The binder covers a patch of an SGNH/GDSL hydrolase family protein from Chitinophagaceae where a helical stretch lies beside a short strand and its neighboring loops. This surface mixes nonpolar side chains with polar and charged ones, and the 86-residue minibinder meets it mainly through its second and third helices.

Target sequence: MKPQTWLALGDSYTIGEGVPLHDSYPYQALQMLRAGGRAFHAPEIVARTAWTSHELIAHVQQIHLQPTYDYVSLLIGVNDQYRGLKEDDYESSFEWLAEKALLLTRGLAAHVTVLSIPDWGVTPYAAGRDTHAAIDRHNAINRNISTRKGFHYIDITEEYRRTGGLAENVVEDGLHPSAAVYRRWAEALVKNL

Starting binder sequence: MGRLFDRLARPDDPKFNRFMAALQRQFSSQGAVRQFIRANRLLFAGRRDEARRILRDFLRENAEGIDEIDDPEMRELARALREELR

Predicted complex (target, then binder):
């Protein structure tokens, strides 16, 4: 069986800031898929800490991606919200990324998966800052676009709000998820690959 | 020859999954996973010599970065693979 290919687009939550990359949710999902008998190459990860949706676009336009992938995942927008950038600009950028993802899967919308953005406001790093409504508005944008395009959509936000304030669920920076949180995101992701 | 190289085509090997992750972290700007995916596709297609050349050239071009890999076991594995493919 020819191993399948997968492109993971994102930011610090995808590259696994604060944990070894093999504990990031893409690599944990890879391990789960392979343990279940699915033949996958390692995911190609295009993600960097602090990236906004616009910065991800700029990088995607500068690199040579493969012409197509069997699967694409997308988690982006925390830093758009964190920096207070205009929501209309996030919407335009997310639309662009969603269309690019669709093209990269040869128009197979069911091979694109979007993860909602985590509410970093529940973490110790936020120090009581209230991000709830703004995160919900950003997730409404990425969910509406995803639904219209027929993508799989994983809501990681609701559970993270319940657990992301606990010290064992963040790394030393008090912000980014621990390996245990990423494992739960990976468990949800593998159902859609 | 090629014992380590041939294991890169075995997707169920957890040690080489960690190895791929270490390379991707270290060489994210150089597209390490893309080079290994190209080589792996060629290997599955029976084009072993081409796959070998792609990985050898990549490891040669990025030799200094191999010594910067944080995980000592993965650093030693990268050095061994570079030597194997020399």

All structures and binding changes here are computed rather than measured, and reflect how a structure prediction model judges each interface. Each mutant is built on and compared with the parent, the best design so far.

## Mutant 1: R41→A

What happens when R41→A removes a long, charged side chain from binder helix 3?

Prediction: Predicted affinity falls sharply. In the parent, R41 hydrogen-bonds to target Q66, which an alanine side chain cannot do. The mutant cannot be placed reliably on the target, so the lost bond is only a plausible cause.

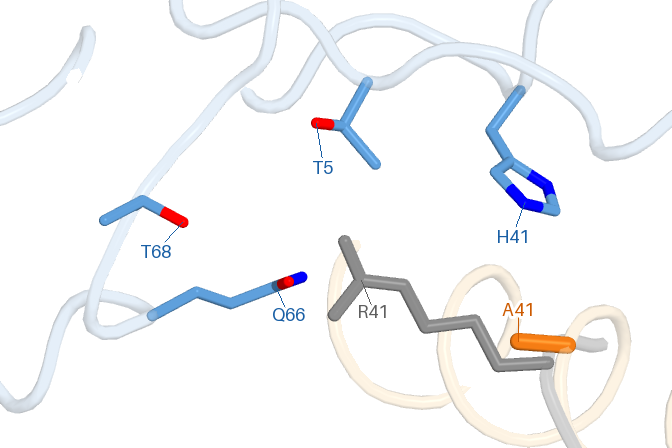
R41→A laid onto the parent's pose, with the old side chain gray, the new one orange, and target T5, H41, Q66 and T68 blue. The close-ups each come from a single predicted structure, whose polar contacts are dashed; the description keeps to bonds found in a majority of the models.

## Mutant 2: N17→A

How does the binder respond to N17→A in helix 2?

Prediction: There is a large fall in predicted affinity. The parent's N17 hydrogen-bonds to target R34, and the alanine mutant has no dependable bound arrangement. The amide may help locate helix 2 against the target's helical stretch.

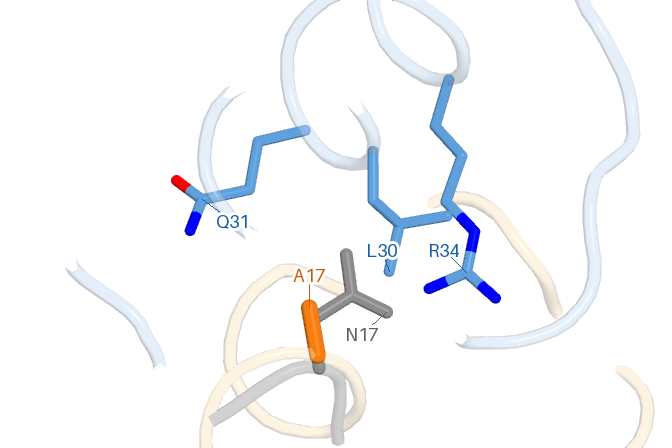
N17→A on the parent's pose, near target L30, Q31 and R34.

## Mutant 3: Q24→S and R41→Q

What follows from pairing Q24→S in binder helix 2 with R41→Q in helix 3?

Prediction: Predicted affinity falls steeply, and the binder's placement becomes uncertain. Q24 lies against target L21 and I45 and hydrogen-bonds to target Y27 and the backbone of P43 and I45. Serine is probably too short to do the same, but the R41 bond to target Q66 is also at stake.

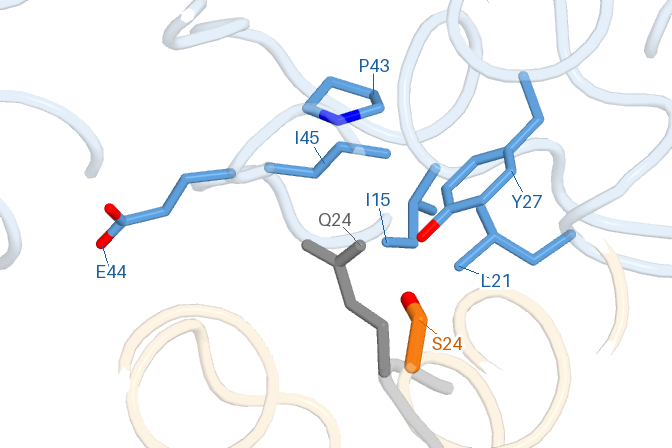
Q24→S on the parent's pose, among target L21, Y27, P43 and I45.

## Mutant 4: R25→S and R34→Q

Suppose the binder takes R25→S in helix 2 and R34→Q in helix 3. What changes?

Prediction: The pair greatly lowers predicted affinity. Binder R25 touches target L21 and hydrogen-bonds to the backbone of target I15 and V19. Binder R34 forms a salt bridge with target E44 and bonds to the backbone of target H64. Shorter, neutral residues could forfeit either set of interactions, though no reliable structure shows which.

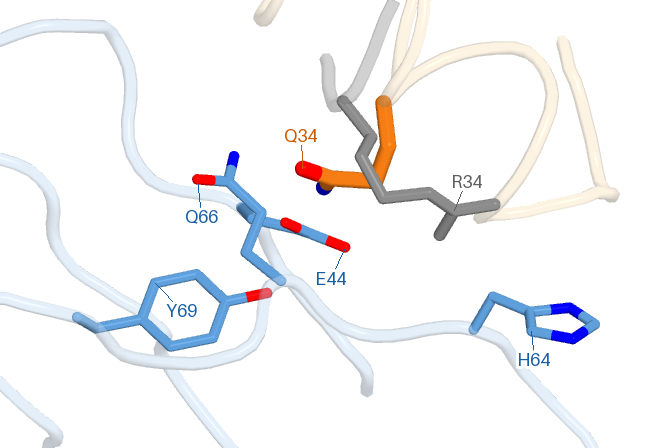
Binder R34→Q on the parent's pose, near target E44, H64 and Q66.

## Mutant 5: R41→K

What does R41→K, which keeps the positive charge, do in binder helix 3?

Prediction: Predicted affinity falls, though less than with alanine. The bound position is again uncertain. In this parent, lysine may be an incomplete substitute for the branched arginine tip that reaches target Q66. The starting design remains the parent.

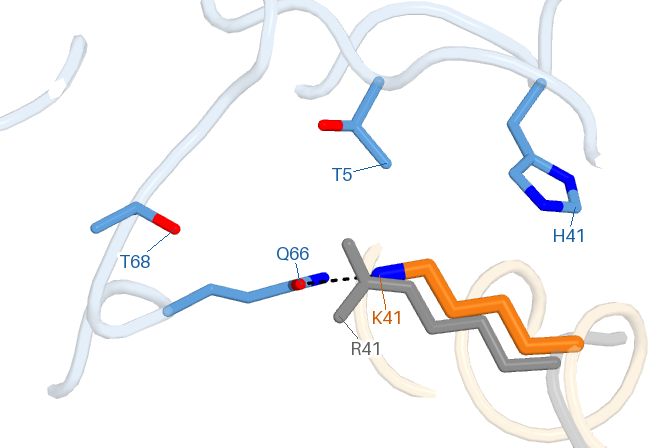
R41→K beside target T5, H41, Q66 and T68.

## Mutant 6: F16→L and M20→E

How do F16→L and M20→E, both in binder helix 2, affect the complex?

Prediction: Predicted affinity rises substantially, and this mutant becomes the parent. M20 rested against target A42. E20 keeps that contact, meets target Y27 and forms a salt bridge with target R34. F16 had no consistent partner, while L16 just grazes target R34. Elsewhere, binder N17 gains contact with target Q31, and binder N40 loses contact with target H41. Pairing a carboxylate with arginine is an appealing explanation, but neither mutation is tested alone.

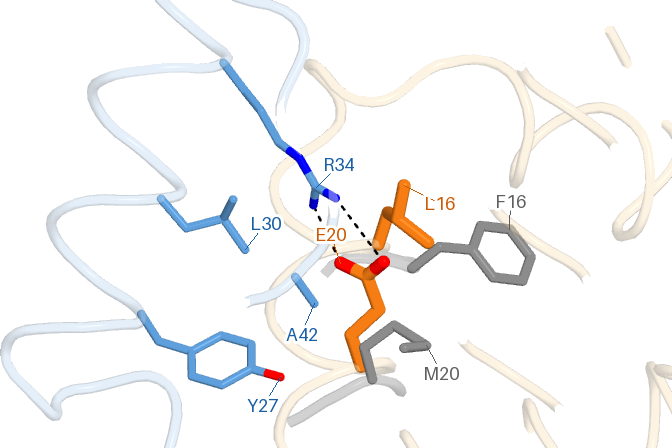
M20→E and F16→L with target Y27, L30, R34 and A42.

## Mutant 7: R41→A

With L16 and E20 in the binder, what is the effect of R41→A in helix 3?

Prediction: Predicted affinity rises, and A41 is carried forward. In this parent, R41 leans against target H41 instead of bonding to target Q66. Alanine makes no lasting contact, so the contacts do not explain the gain. The contrast with mutant 1 suggests that the value of this arginine depends on the rest of the interface.

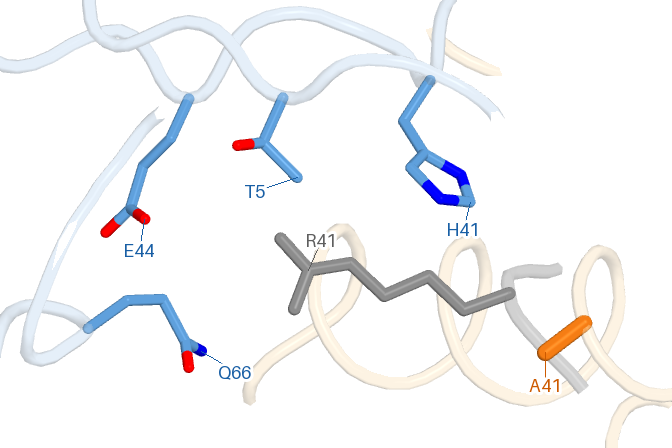
R41→A near target T5, H41, E44 and Q66.

## Mutant 8: P14→L

What comes of P14→L at the start of binder helix 2?

Prediction: A steep fall in predicted affinity follows. P14 sits against target Q31, whereas the leucine mutant has no well-defined placement. Proline's compact ring restricts the backbone and often suits a helix's first turn, so it may contribute both shape and contact.

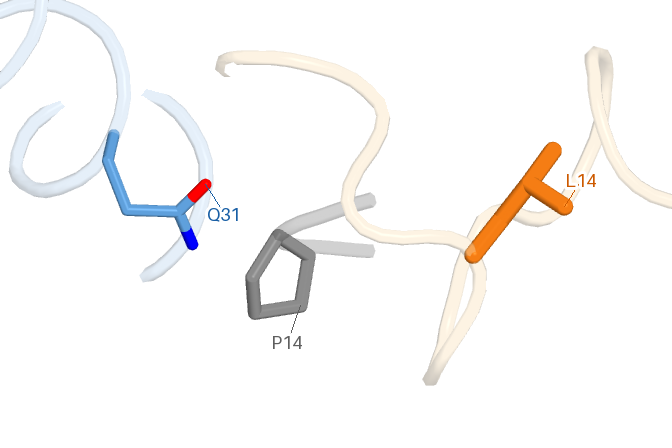
P14→L on the parent's pose, beside target Q31.

## Mutant 9: D13→R and F44→H

How does the binder fare with D13→R in the loop before helix 2 and F44→H in helix 3?

Prediction: Its predicted affinity falls far below the parent's. D13 only brushes target Q31, and F44 rests on target P3. Reversing the charge could disturb the start of helix 2, while histidine could alter the proline contact. With no trustworthy bound structure, the cause stays open.

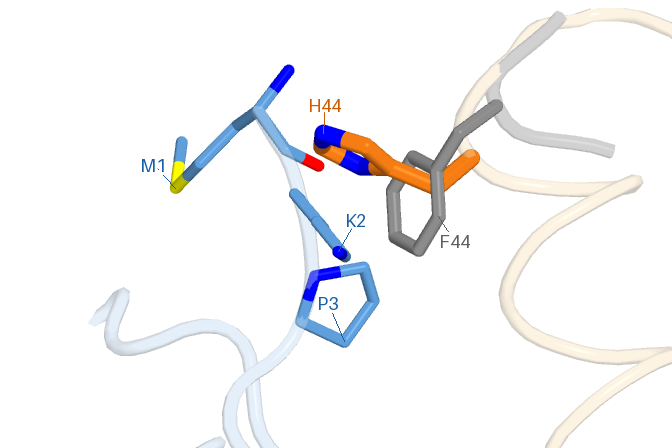
F44→H on the parent's pose, near target M1, K2 and P3.

## Mutant 10: E20→K and F44→Y

What if E20→K in binder helix 2 accompanies F44→Y in helix 3?

Prediction: Predicted affinity falls heavily, and the model cannot settle on a placement. Lysine puts a positive charge where E20 paired with target R34, probably turning attraction into repulsion. Tyrosine retains a ring that could meet target P3, although its effect cannot be separated out.

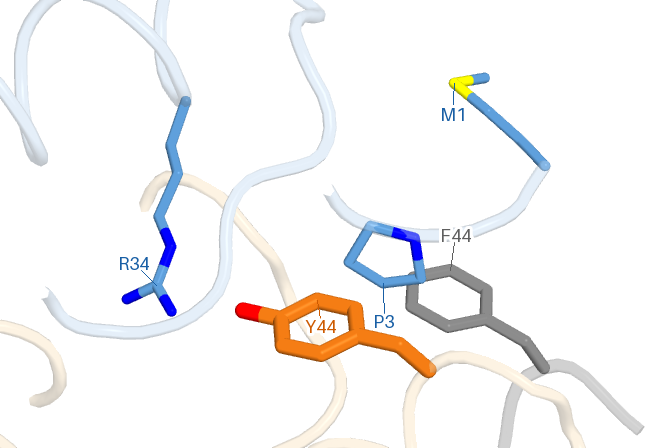
F44→Y on the parent's pose, with target M1, P3 and R34.

## Mutant 11: P14→K and E20→W

Where do P14→K and E20→W, both in helix 2, leave the binder?

Prediction: They bring a large fall in predicted affinity and an uncertain binding position. Bulky, neutral tryptophan cannot reproduce the salt bridge to target R34, and lysine replaces the proline that met target Q31. Either change might be enough.

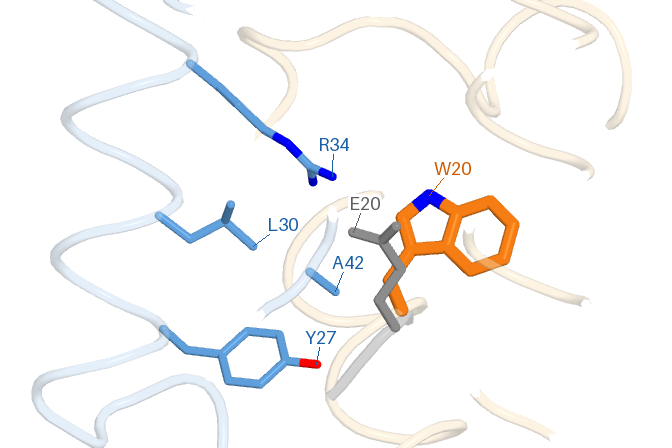
E20→W on the parent's pose, among target Y27, L30, R34 and A42.

## Mutant 12: R25→V

What is the result of R25→V alone in binder helix 2?

Prediction: Predicted affinity falls sharply. Both side chains touch target L21, and binder N17 even gains a hydrogen bond to the backbone of target Y27, so the contacts do not account for the loss. The missing charge or valine's weaker preference for helices may contribute.

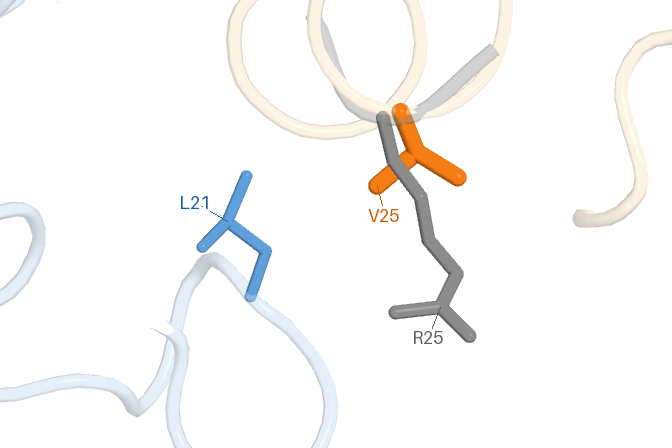
R25→V beside target L21.

## Mutant 13: A21→V and I37→S

How does A21→V in binder helix 2 combine with I37→S in helix 3?

Prediction: Together they lower predicted affinity greatly, leaving no reliable bound arrangement. A21 nestles among target L21, H22 and Y27, where branched valine may not fit. Serine also removes much of the nonpolar surface that I37 lays against target H41. Both are possible causes.

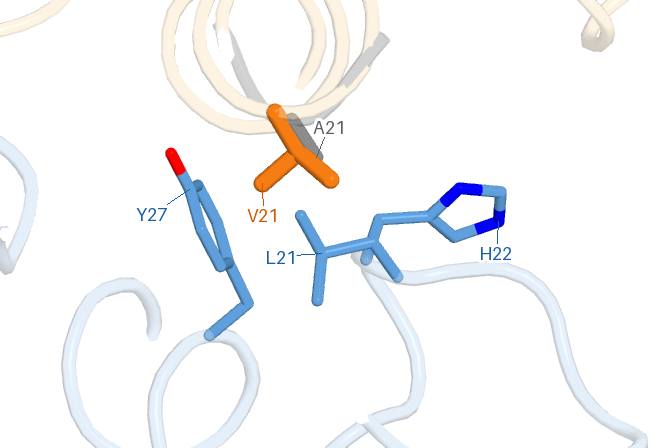
A21→V on the parent's pose, among target L21, H22 and Y27.

## Mutant 14: F44→K

What happens when F44→K trades a ring for a charged chain in binder helix 3?

Prediction: Predicted affinity holds about level, and the parent keeps F44. Lysine still contacts target P3 and adds a hydrogen bond to the backbone of target M1. A ring therefore seems optional here. That casts suspicion on D13→R and E20→K in mutants 9 and 10, without clearing histidine or tyrosine.

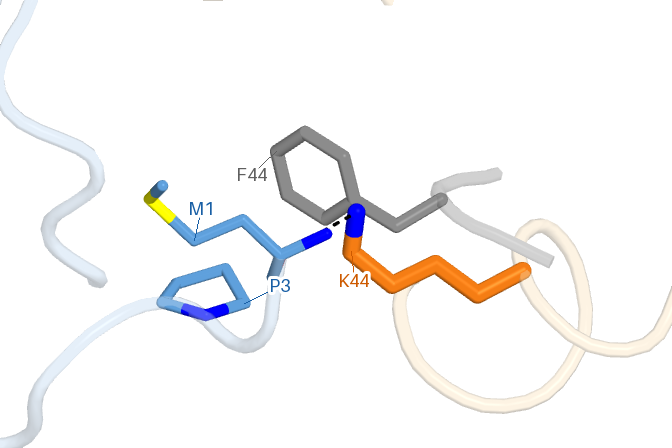
F44→K with target M1 and P3.

## Mutant 15: R18→T and Q24→V

What do R18→T and Q24→V do in binder helix 2?

Prediction: Predicted affinity falls a long way, and the binder's position is unresolved. R18 lay against target H22, which threonine may not reach. Valine cannot supply the side-chain hydrogen bonds that Q24 makes to target Y27 and the target backbone. Both replacements also branch near the main chain, which may weaken the helix.

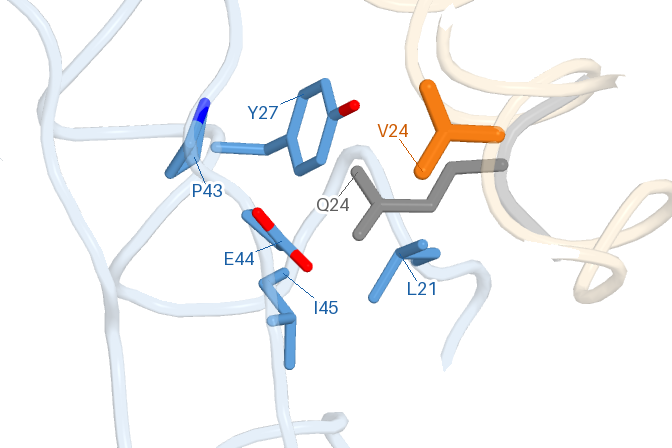
Q24→V on the parent's pose, near target L21, Y27, P43 and I45.

## Mutant 16: N17→H and A80→R

How does the binder respond to N17→H in helix 2 with A80→R in helix 5?

Prediction: The result is a steep fall in predicted affinity, with no dependable placement. N17 contacts target L30 and hydrogen-bonds to target Q31 and R34, a geometry that histidine's ring may not match. A80 has no regular target partner, but arginine there could affect the binder's fold.

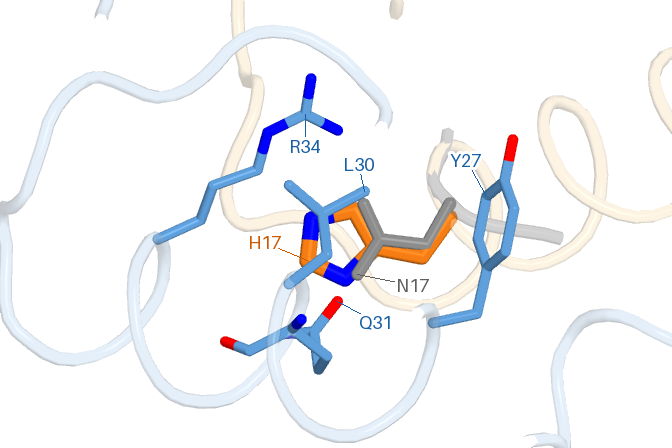
N17→H on the parent's pose, with target Y27, L30, Q31 and R34.

## Mutant 17: R18→S and A21→T

What follows from R18→S and A21→T in binder helix 2?

Prediction: Predicted affinity falls substantially, and the binder shifts. S18 lacks the arginine's contact with target H22, while T21 keeps target L21 and H22 but loses Y27. Binder Q24 now lies against target Y27, but binder P14 and N17 no longer nestle against target Q31, and N17 also leaves target L30. As in mutant 13, extra bulk at position 21 may displace the helix, though the accompanying mutation could contribute.

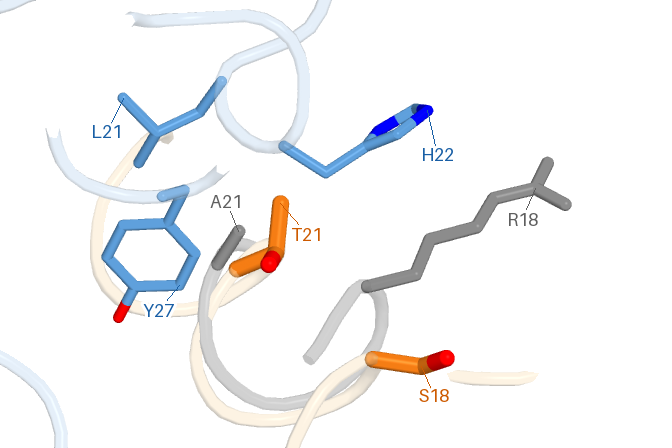
A21→T and R18→S with target L21, H22 and Y27.

## What the target wants

The best design overall is mutant 7, which carries F16→L, M20→E and R41→A and has far higher predicted affinity than the start.

Final binder sequence: MGRLFDRLARPDDPKLNRFEAALQRQFSSQGAVRQFIRANALLFAGRRDEARRILRDFLRENAEGIDEIDDPEMRELARALREELR

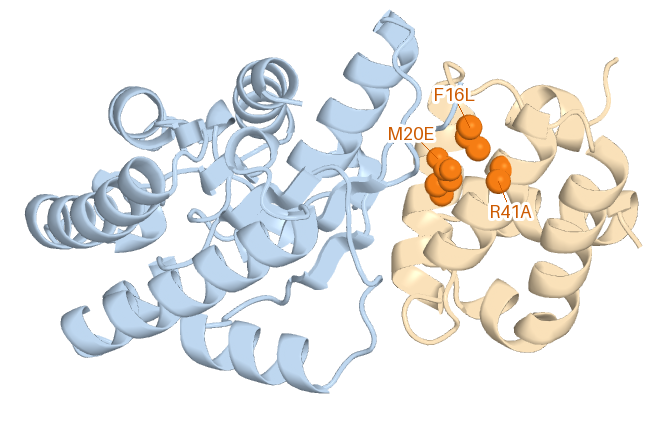
The whole final complex, with the target pale blue, the binder pale orange, and the side chains changed by F16→L, M20→E and R41→A as orange spheres.

The predictions favor an interface carried by binder helix 2. It offers proline at 14 against target Q31, asparagine at 17 to hydrogen-bond with target Q31 and R34, and glutamate at 20, alongside leucine at 16, to pair with target R34. Farther along, a small alanine at 21 fits among target L21, H22 and Y27, glutamine at 24 reaches the target backbone, and arginines at 18 and 25 lie against target H22 and L21. The preferences at 16, 18, 20, 21 and 24 rest on paired mutations and are less certain.

On binder helix 3, V33, I37 and N40 cover target E44 and H41, while either phenylalanine or lysine at 44 suits target P3. Alanine is favored at binder position 41 only with L16 and E20 present. The predictions argue against replacing P14, removing the amides at 17 and 24, putting a positive or bulky aromatic residue at 20, enlarging 21, or shortening the arginines of helix 2.